# Shaping a nanobody against Phenylacetic acid degradation b

We start with a nanobody that lays its CDR3 loop along a strand of its target, while CDR2 reaches the end of a neighbouring helix. The target is Phenylacetic acid degradation b from Gemmatimonadota, or possibly one domain of it.

Target sequence: MGHLSGEYLYEIFARQKREDRLEHIGTISAPNAALARAYAWQTYDEQKWFEMVVAPREAFEAVNRDEEPFTLSPAEAR

Starting nanobody: EVQLVESGGGLVEAGGSLRLSCVASGLTSSIDTMAWFRQVPGQEREFVSHILWKKGRTYYADSVKGRFTISRDNAKNAMYLQMNELKPDDTAVYYCAAAEYIIIDGIGPEHYDFWGQGTQVTVSS

Co-folded model of the target and the binder:
């Protein structure tokens, strides 16, 4: 699932100001987190960022796409 | 869904030039990387070149550097491959490919989610 010949997908989040929320700005393929950080910084170099972080896509846990029937009936939710 | 359609292939003598086109349609706003691959029957698809769609940065296989130029026209959702100084070894089916993420160093076809049907390029001696 994100394994692509020794590369993994990283989701990039950033904010321009300390008071801003982190927002998703893109996805980058990289062999490891160190290169993902370098690639992200280089790719989005036209803006000044207060904060930029990367997270591997594999670290995300699906809520609904992995278990499509995870839809509680009203009876089951009680 | 993204659909990709290649055109511009043909027969050309060694030393000649061709320009390939790839037009993307459908949900194209999510495309971050587009690429050219080529394939000779019985072999795996070989990376030729890719372009970061929004930034315009370009990358080339060593075998085509200095001879091929990838470019894009975002208004037309089109990518191009200008192929100069063609050699018989460039003979292949050329495929357009796209991914919804940025690819820097990855050259394998498994990185790409959307593919065209290919256009034949034949270089005669």
């Amino acid at each position: 699932m994100g394994h692509l010949s020794g590369e993994y997908l990283y989701e990039i989040f950033a904010r321009q100001k300390r008071e801003d929320r982190l927002e998703h700005i893109g996805t980058i393929s990289a062999p490891n987190a160190a290169l993902a950080r370098a690639y992200a910084w280089q790719t989005y170099d036209e803006q000044k960022w207060f904060e930029m972080v990367v997270a591997p896509r594999e670290a995300f846990e699906a809520v609904n796409r992995d278990e499509e029937p995870f839809t509680l009936s009203p009876a089951e939710a009680r | 869904e993204v659909q990709l359609v290649e055109s511009g292939g043909g027969l050309v003598e060694a030393g000649g030039s061709l320009r390939l086109s790839c037009v993307a349609s459908g949900l194209t706003s999510s495309i971050d990387t587009m690429a050219w691959f080529r394939q000779v029957p019985g072999q795996e698809r070989e990376f030729v070149s890719h372009i970061l769609w929004k930034k315009g940065r370009t990358y080339y296989a060593d075998s085509v550097k200095g001879r091929f130029t990838i470019s894009r026209d975002n208004a037309k959702n089109a990518m191009y491959l200008q192929m100069n100084e063609l050699k018989p070894d460039d003979t292949a089916v050329y495929y357009c490919a796209a991914a919804e993420y940025i690819i820097i160093d990855g050259i394998g076809p498994e990185h790409y989610d959307f593919w065209g049907q290919g256009t034949q390029v034949t270089v005669s001696s």

All structures and changes in binding here are computed predictions, unconfirmed by measurement. Numbering runs sequentially along each chain and follows no antibody scheme.

In CDR3, the binder's I102 makes backbone-to-backbone hydrogen bonds with target T27 and S29 and rests against I28. Beside it, Y101 covers target L4, L9, T27 and S29. Binder I104 and D105 meet Y39 on the target's helix, while E110 and H111 lie against the target loop carrying L4, S5 and E7. From CDR2, K55 reaches target T43 and E46.

Each design adds mutations to the best design so far, and every mutation is in the binder.

## Design 1: Y101F and I104R

We first remove the hydroxyl from Y101, which lies across the target's strand, and put arginine in place of I104, which leans on target Y39. When the pair is modeled, the complex is destabilized.

No reliable pose emerges. A long, charged side chain may suit the Y39 contact poorly, but we cannot separate that from the missing hydroxyl.

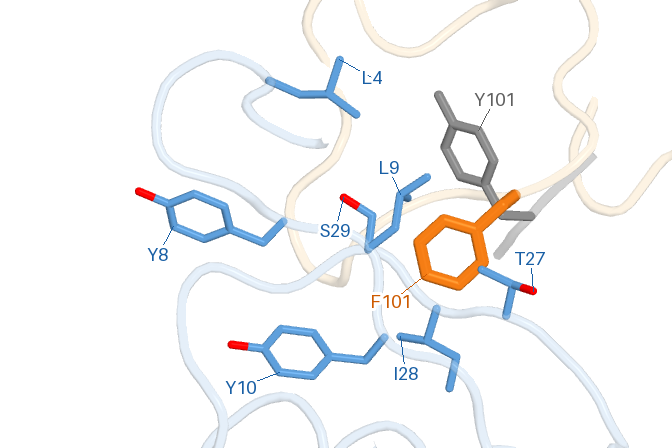
Y101F, laid onto the earlier pose near target L4, L9, T27 and S29, with the old side chain gray, the new one orange and target residues blue. The close-ups each come from a single predicted structure, whose polar contacts are dashed; the text counts only contacts that most of the models share.

## Design 2: K55N and Y101M

K55 hydrogen-bonds to the backbone of target T43 and forms a salt bridge with E46. It becomes asparagine, while Y101 trades its ring for methionine. The predicted verdict for binding is impairment.

The binder's placement is uncertain. Asparagine cannot keep a salt bridge, and flexible methionine may cover the strand less well than a flat ring.

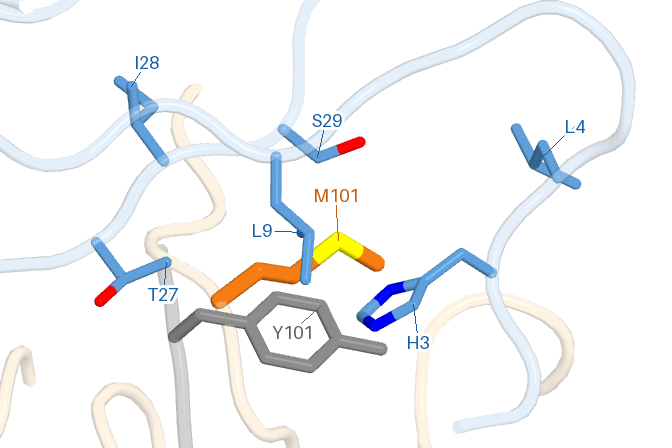
Y101M beside target L4, L9, T27 and S29.

## Design 3: E100K, Y101I and G106D

Here Y101 becomes isoleucine, E100 reverses its charge and G106 gains an acidic side chain. The latter two only graze target T27 and E7, respectively. Following these mutations, the target is predicted to be bound worse than by the starting design.

We have no trustworthy contacts to inspect. Losing the ring could matter, as could placing an acid near target E7.

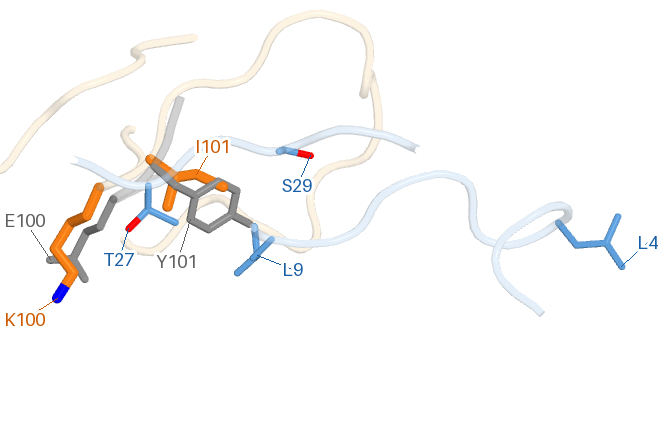
Y101I and E100K with target L4, L9, T27 and S29.

## Design 4: R57Y and G106Y

Now tyrosines replace two residues at the rim: R57, which brushes target Q42, and G106, near target E7. With these mutations, the complex is expected to form less readily.

The modeling settles on no clear arrangement. Perhaps the charge at 57 is useful, or CDR3 needs the small, flexible glycine.

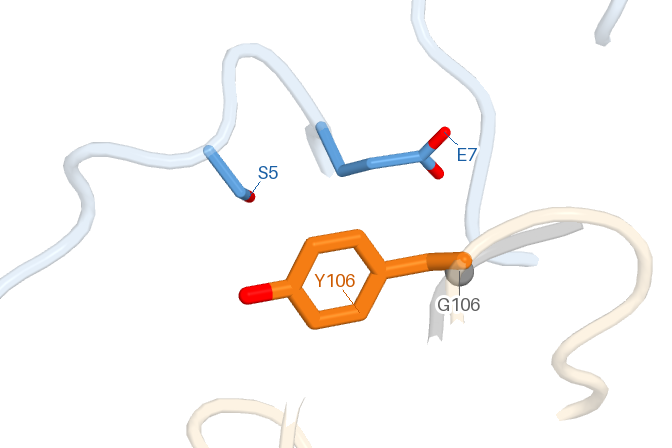
G106Y near target S5 and E7.

## Design 5: I103S and E110K

I103, in marginal contact with target S29, becomes serine. E110, which touches target L4 and hydrogen-bonds to S5, becomes lysine. In the model, these changes destabilize the complex.

Without a dependable pose, we can only suggest that lysine disrupts the bond to S5, or that I103 helps hold CDR3 in shape.

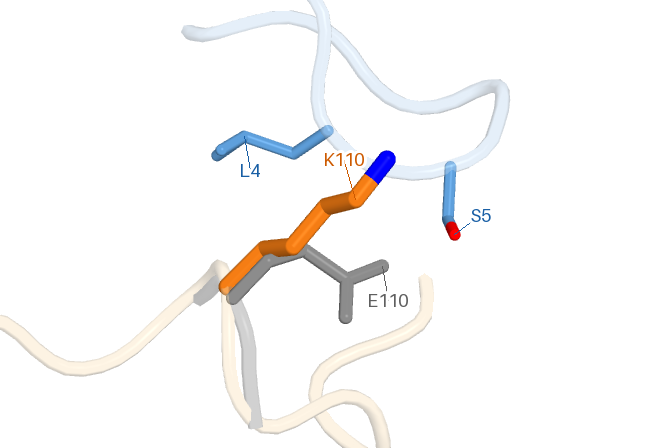
E110K, laid onto the earlier pose beside target L4 and S5.

## Design 6: G106I and H111S

This design enlarges G106, close to target E7, and shrinks H111, which sits against target L4 and E7. The computed verdict is impaired binding.

The geometry is unresolved. Serine offers L4 less surface, and branched isoleucine restricts the backbone, so either might contribute.

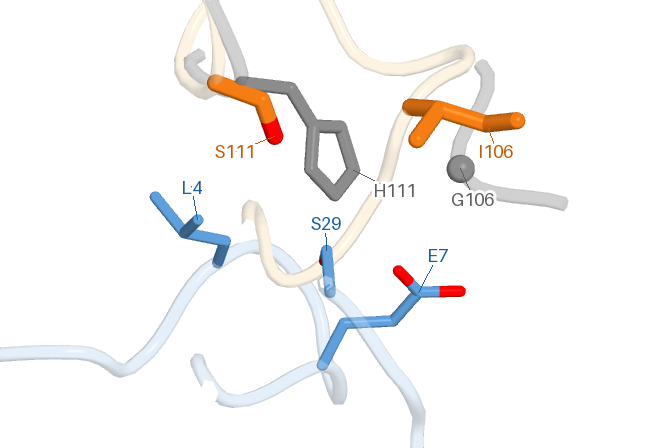
H111S and G106I, laid onto the earlier pose near target L4, E7 and S29.

## Design 7: R57E and G106Q

We return to the light contacts with target Q42 and E7, making R57 acidic and giving G106 an amide side chain. The target is predicted to be held less well than by the best design so far.

No convincing pose results. Glutamate at 57 might be repelled by the target's nearby D45 and E46, and losing the glycine remains a possible cause too.

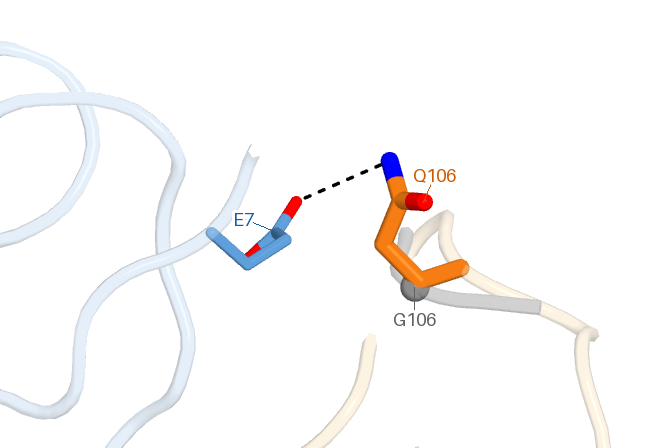
G106Q next to target E7.

## Design 8: K55L, R57L and I104V

Leucines replace K55, the partner of target T43 and E46, and R57, near target Q42. I104, against target Y39, shortens to valine. The complex is expected to assemble less readily, so the starting design stays our reference.

The contacts cannot be read with confidence. Removing both positive charges beside an acidic stretch of the target is one plausible cost.

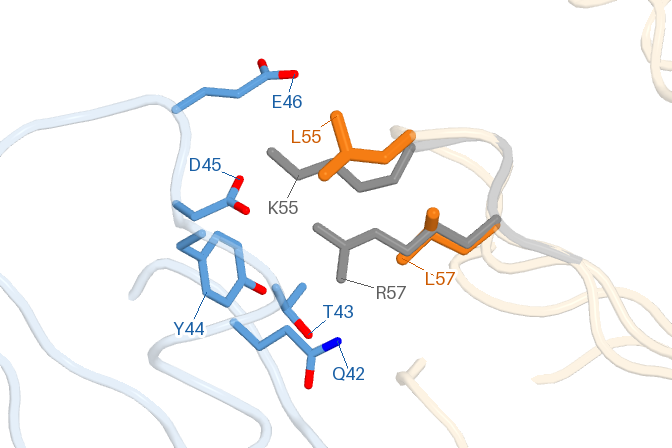
K55L and R57L, laid onto the earlier pose along target Q42 to E46.

## Design 9: D32E, K55V and I104V

D32 in CDR1, with no lasting target contact, lengthens to glutamate. Valines replace K55, at target T43 and E46, and I104, at target Y39. When these are modeled, the complex is greatly stabilized, and we carry all three forward.

E32 now hydrogen-bonds to the backbone of target T27. V55 gives up lysine's polar bonds and nestles against target T43 and Y44, while V104 keeps the Y39 contact. Elsewhere, binder R57 gains contact with T43 and binder I102 with T27 and Y44, although H111 loses target E7.

Closer nonpolar packing and glutamate's longer reach probably outweigh the lost salt bridge. No single mutation can take the credit, and I104V also appears in design 8.

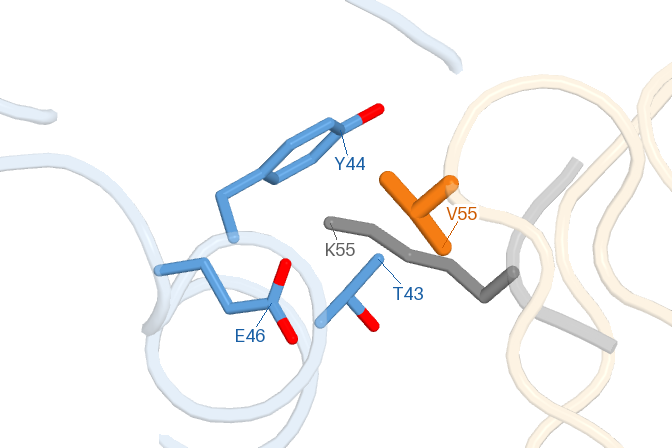
K55V with target T43, Y44 and E46.

## Design 10: Y59F and I102R

Y59, which skims target Q42, loses its hydroxyl. Arginine replaces I102, which pairs with the target's strand and touches T27, I28 and Y44. The predicted verdict is severe impairment.

The binder finds no well-defined position. The likelier cause is forcing a large, charged group into a snug, mostly nonpolar site, though Y59F is not tested alone.

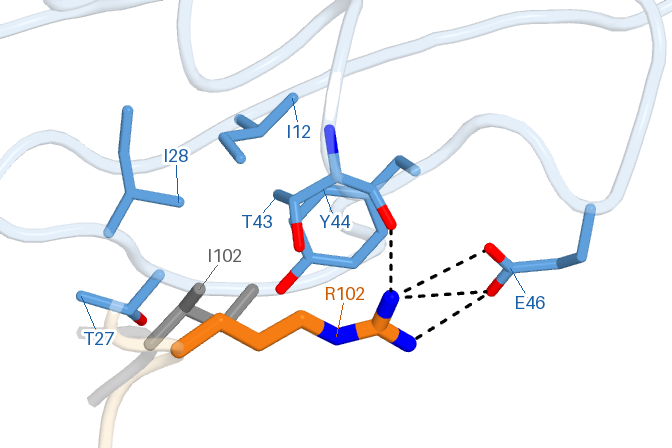
I102R among target I12, T27, I28, T43 and Y44.

## Design 11: V55G and V104A

Next we trim V55, against target T43 and Y44, and V104, against target Y39. Following these mutations, the target is predicted to be bound far worse than by design 9.

There is no credible pose, but glycine and alanine are presumably too small to maintain the packing along the helix.

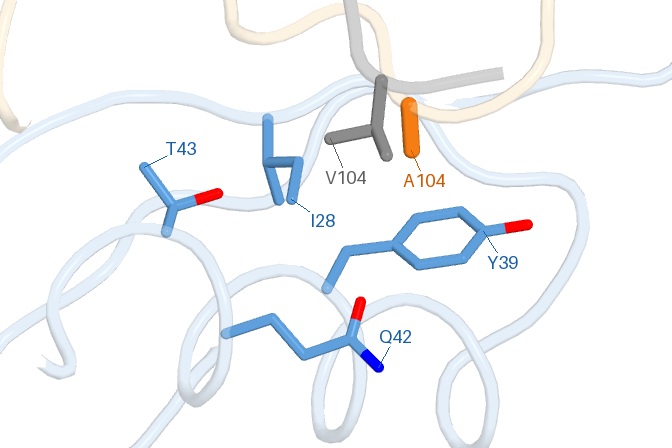
V104A near target I28, Y39, Q42 and T43.

## Design 12: I102N and V104L

I102, between target I28 and Y44, becomes the similarly sized but polar asparagine. V104, on target Y39, grows to leucine. The complex is expected to form less readily.

N102 keeps the backbone pairing, touches target I28 and T43, and adds hydrogen bonds to Y44 and the T27 backbone. L104 reaches target Q42 as well as Y39. These added contacts do not explain the loss. Possibly the new hydrogen bonds fail to repay the cost of stripping water from an amide.

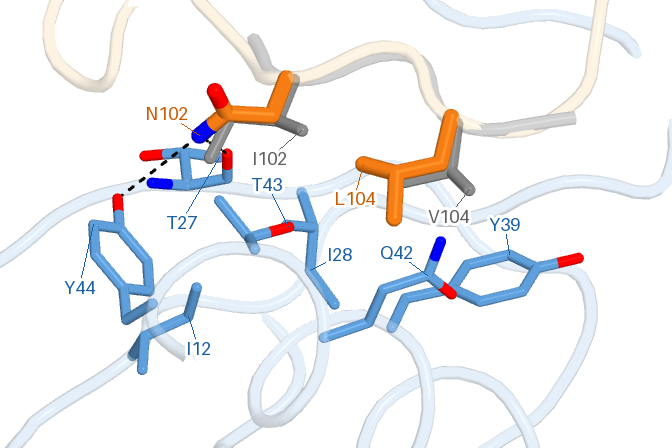
I102N and V104L with target T27, I28, Y39, Q42 and Y44.

## Design 13: E32I and Y101N

Isoleucine replaces E32, which bonds to the backbone of target T27. Asparagine replaces Y101, which covers target L9, T27 and S29. The modeled complex is strongly destabilized, and design 9 remains the best design so far.

The pose is in doubt. Isoleucine's side chain cannot hydrogen-bond and asparagine lacks the ring's breadth, so both may loosen the hold on the strand.

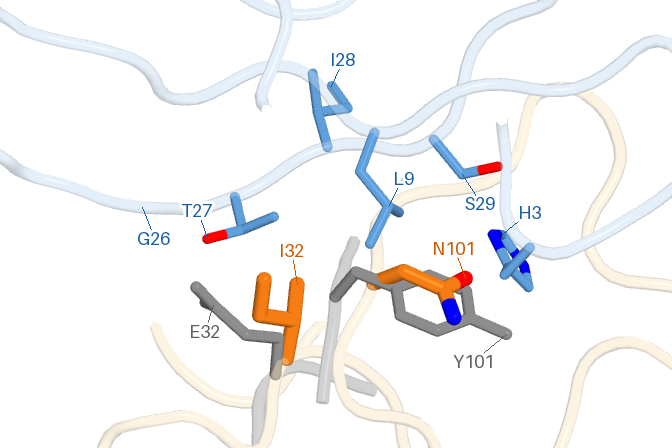
Y101N and E32I, laid onto the earlier pose near target L9, G26, T27 and S29.

## Design 14: I31L and G108R

Neither I31 in CDR1 nor G108 in CDR3 keeps in regular contact with the target. With leucine and arginine in their places, the predicted verdict is improvement, and both are carried forward.

L31 still makes no consistent contact, and R108 only brushes target L4, S5 and E7. The contacts therefore explain little, although attraction between arginine and the acidic E7 is a reasonable guess.

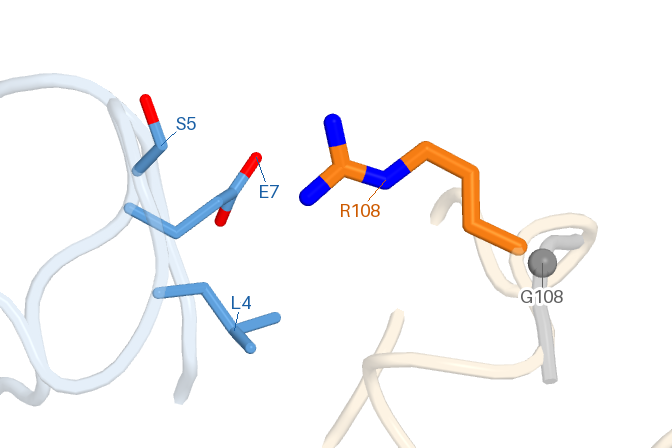
G108R beside target L4, S5 and E7.

## Design 15: I102S, V104S and R108L

Serines replace I102, now touching target T27, I28, T43 and Y44, and V104, on target Y39. R108, near target E7, becomes leucine. The target is predicted to be bound far worse than by design 14.

S102 retains only the backbone pairing, while S104 and L108 hold no stable contacts. The binder shifts: its E32 and L52 find new partners, but V55 and R57 lose their packing against target T43. Backbone pairing apparently needs support from nonpolar side chains, though the lost charge may also count.

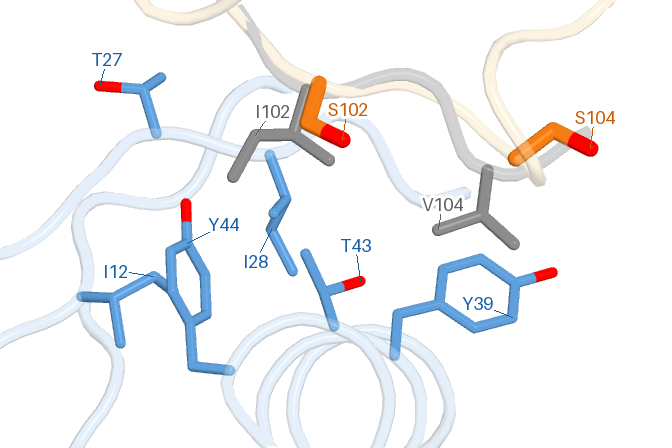
I102S and V104S with target T27, I28, Y39, T43 and Y44.

## Design 16: R57K and H111L

In the best design so far, R57 rests on target T43, hydrogen-bonds to the backbones of Q42 and T43, and forms a salt bridge with D45. It becomes lysine, and H111, against target L4, becomes leucine. When these are modeled, the complex is stabilized, and we keep both.

K57 retains the T43 contact and the salt bridge, and L111 touches target L4 and E7. The hydrogen bonds from position 57 to the target backbone disappear, as does the one from binder E32, so they seem dispensable here. Leucine may fit better against L4, but neither mutation is isolated.

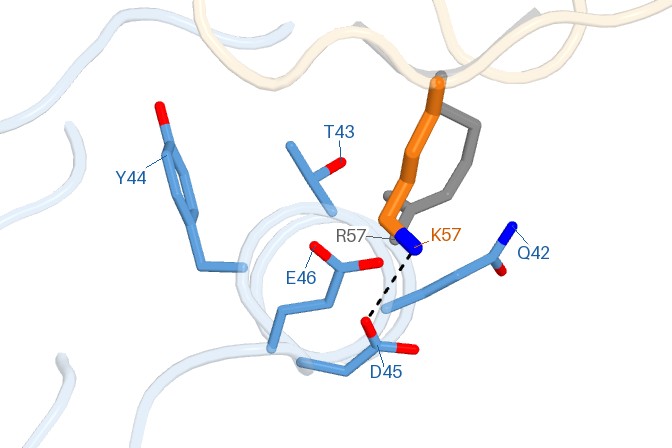
R57K near target Q42, T43 and D45.

## Design 17: K57H and R108N

K57 pairs with target D45, and R108 now forms a salt bridge with target E7. If histidine and asparagine are introduced, the computed verdict is impairment.

H57 still meets target T43 but loses its salt bridge, and N108 has no persistent partner. This suggests that at least one of the charge pairs contributes.

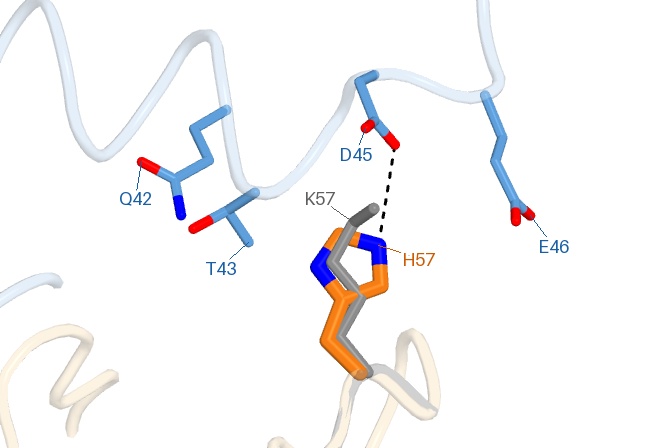
K57H with target Q42, T43, D45 and E46.

## Design 18: K57N and Y101T

Asparagine replaces K57, at target T43 and D45. Threonine replaces Y101, which now hydrogen-bonds to target H3 and covers H3, L9, T27 and S29. The target is predicted to be bound far worse than by design 16.

N57 only grazes target Q42 and T43, and T101 keeps just target L9 and T27. Losing the salt bridge together with the ring's coverage probably accounts for the drop.

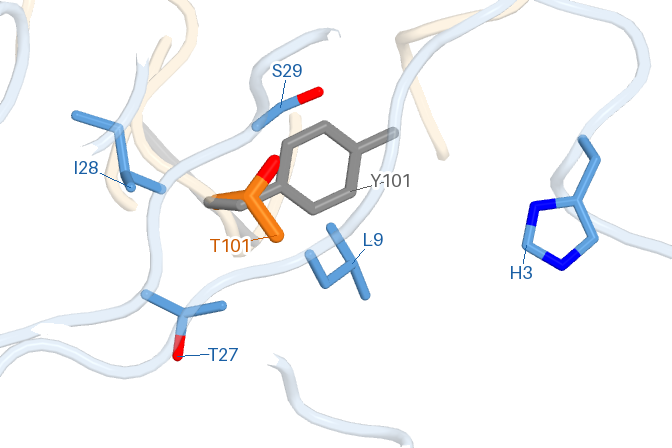
Y101T among target H3, L9, T27 and S29.

## What this target wants

The overall best is design 16, carrying I31L, D32E, K55V, R57K, I104V, G108R and H111L. It is predicted to bind far better than the start, with moderate confidence in its modeled interface.

Final nanobody: EVQLVESGGGLVEAGGSLRLSCVASGLTSSLETMAWFRQVPGQEREFVSHILWKVGKTYYADSVKGRFTISRDNAKNAMYLQMNELKPDDTAVYYCAAAEYIIVDGIRPELYDFWGQGTQVTVSS

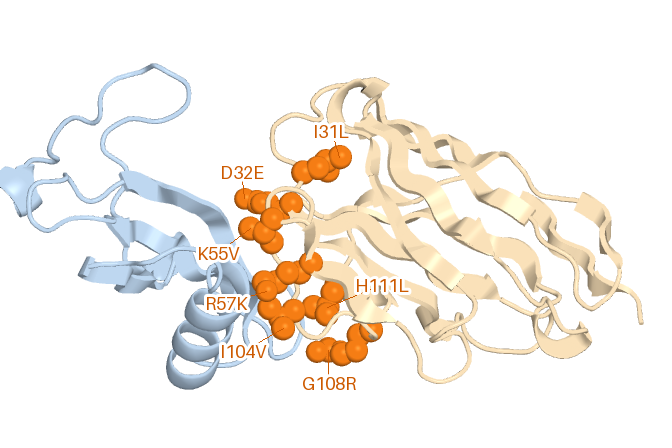
The final complex, with the target pale blue, the binder pale orange and side chains that differ from the start as orange spheres.

The predictions favor a CDR3 that pairs its backbone with target T27 and S29. They favor isoleucine at binder position 102, bridging target I28, T43 and Y44, and tyrosine at 101, spreading toward target H3 and L9. Compact nonpolar side chains suit the helix, with binder V55 on T43 and Y44 and binder V104 on Y39.

At the rim, they favor positive charges at binder positions 57 and 108, facing target D45 and E7, with binder E110 and L111 against target L4.

Because the mutations come in groups, these preferences remain inferences. The predictions argue against polar or charged side chains at 102 and 104, shrinking 55 and 104 below valine, removing the rim's positive charges, and replacing Y101 or G106.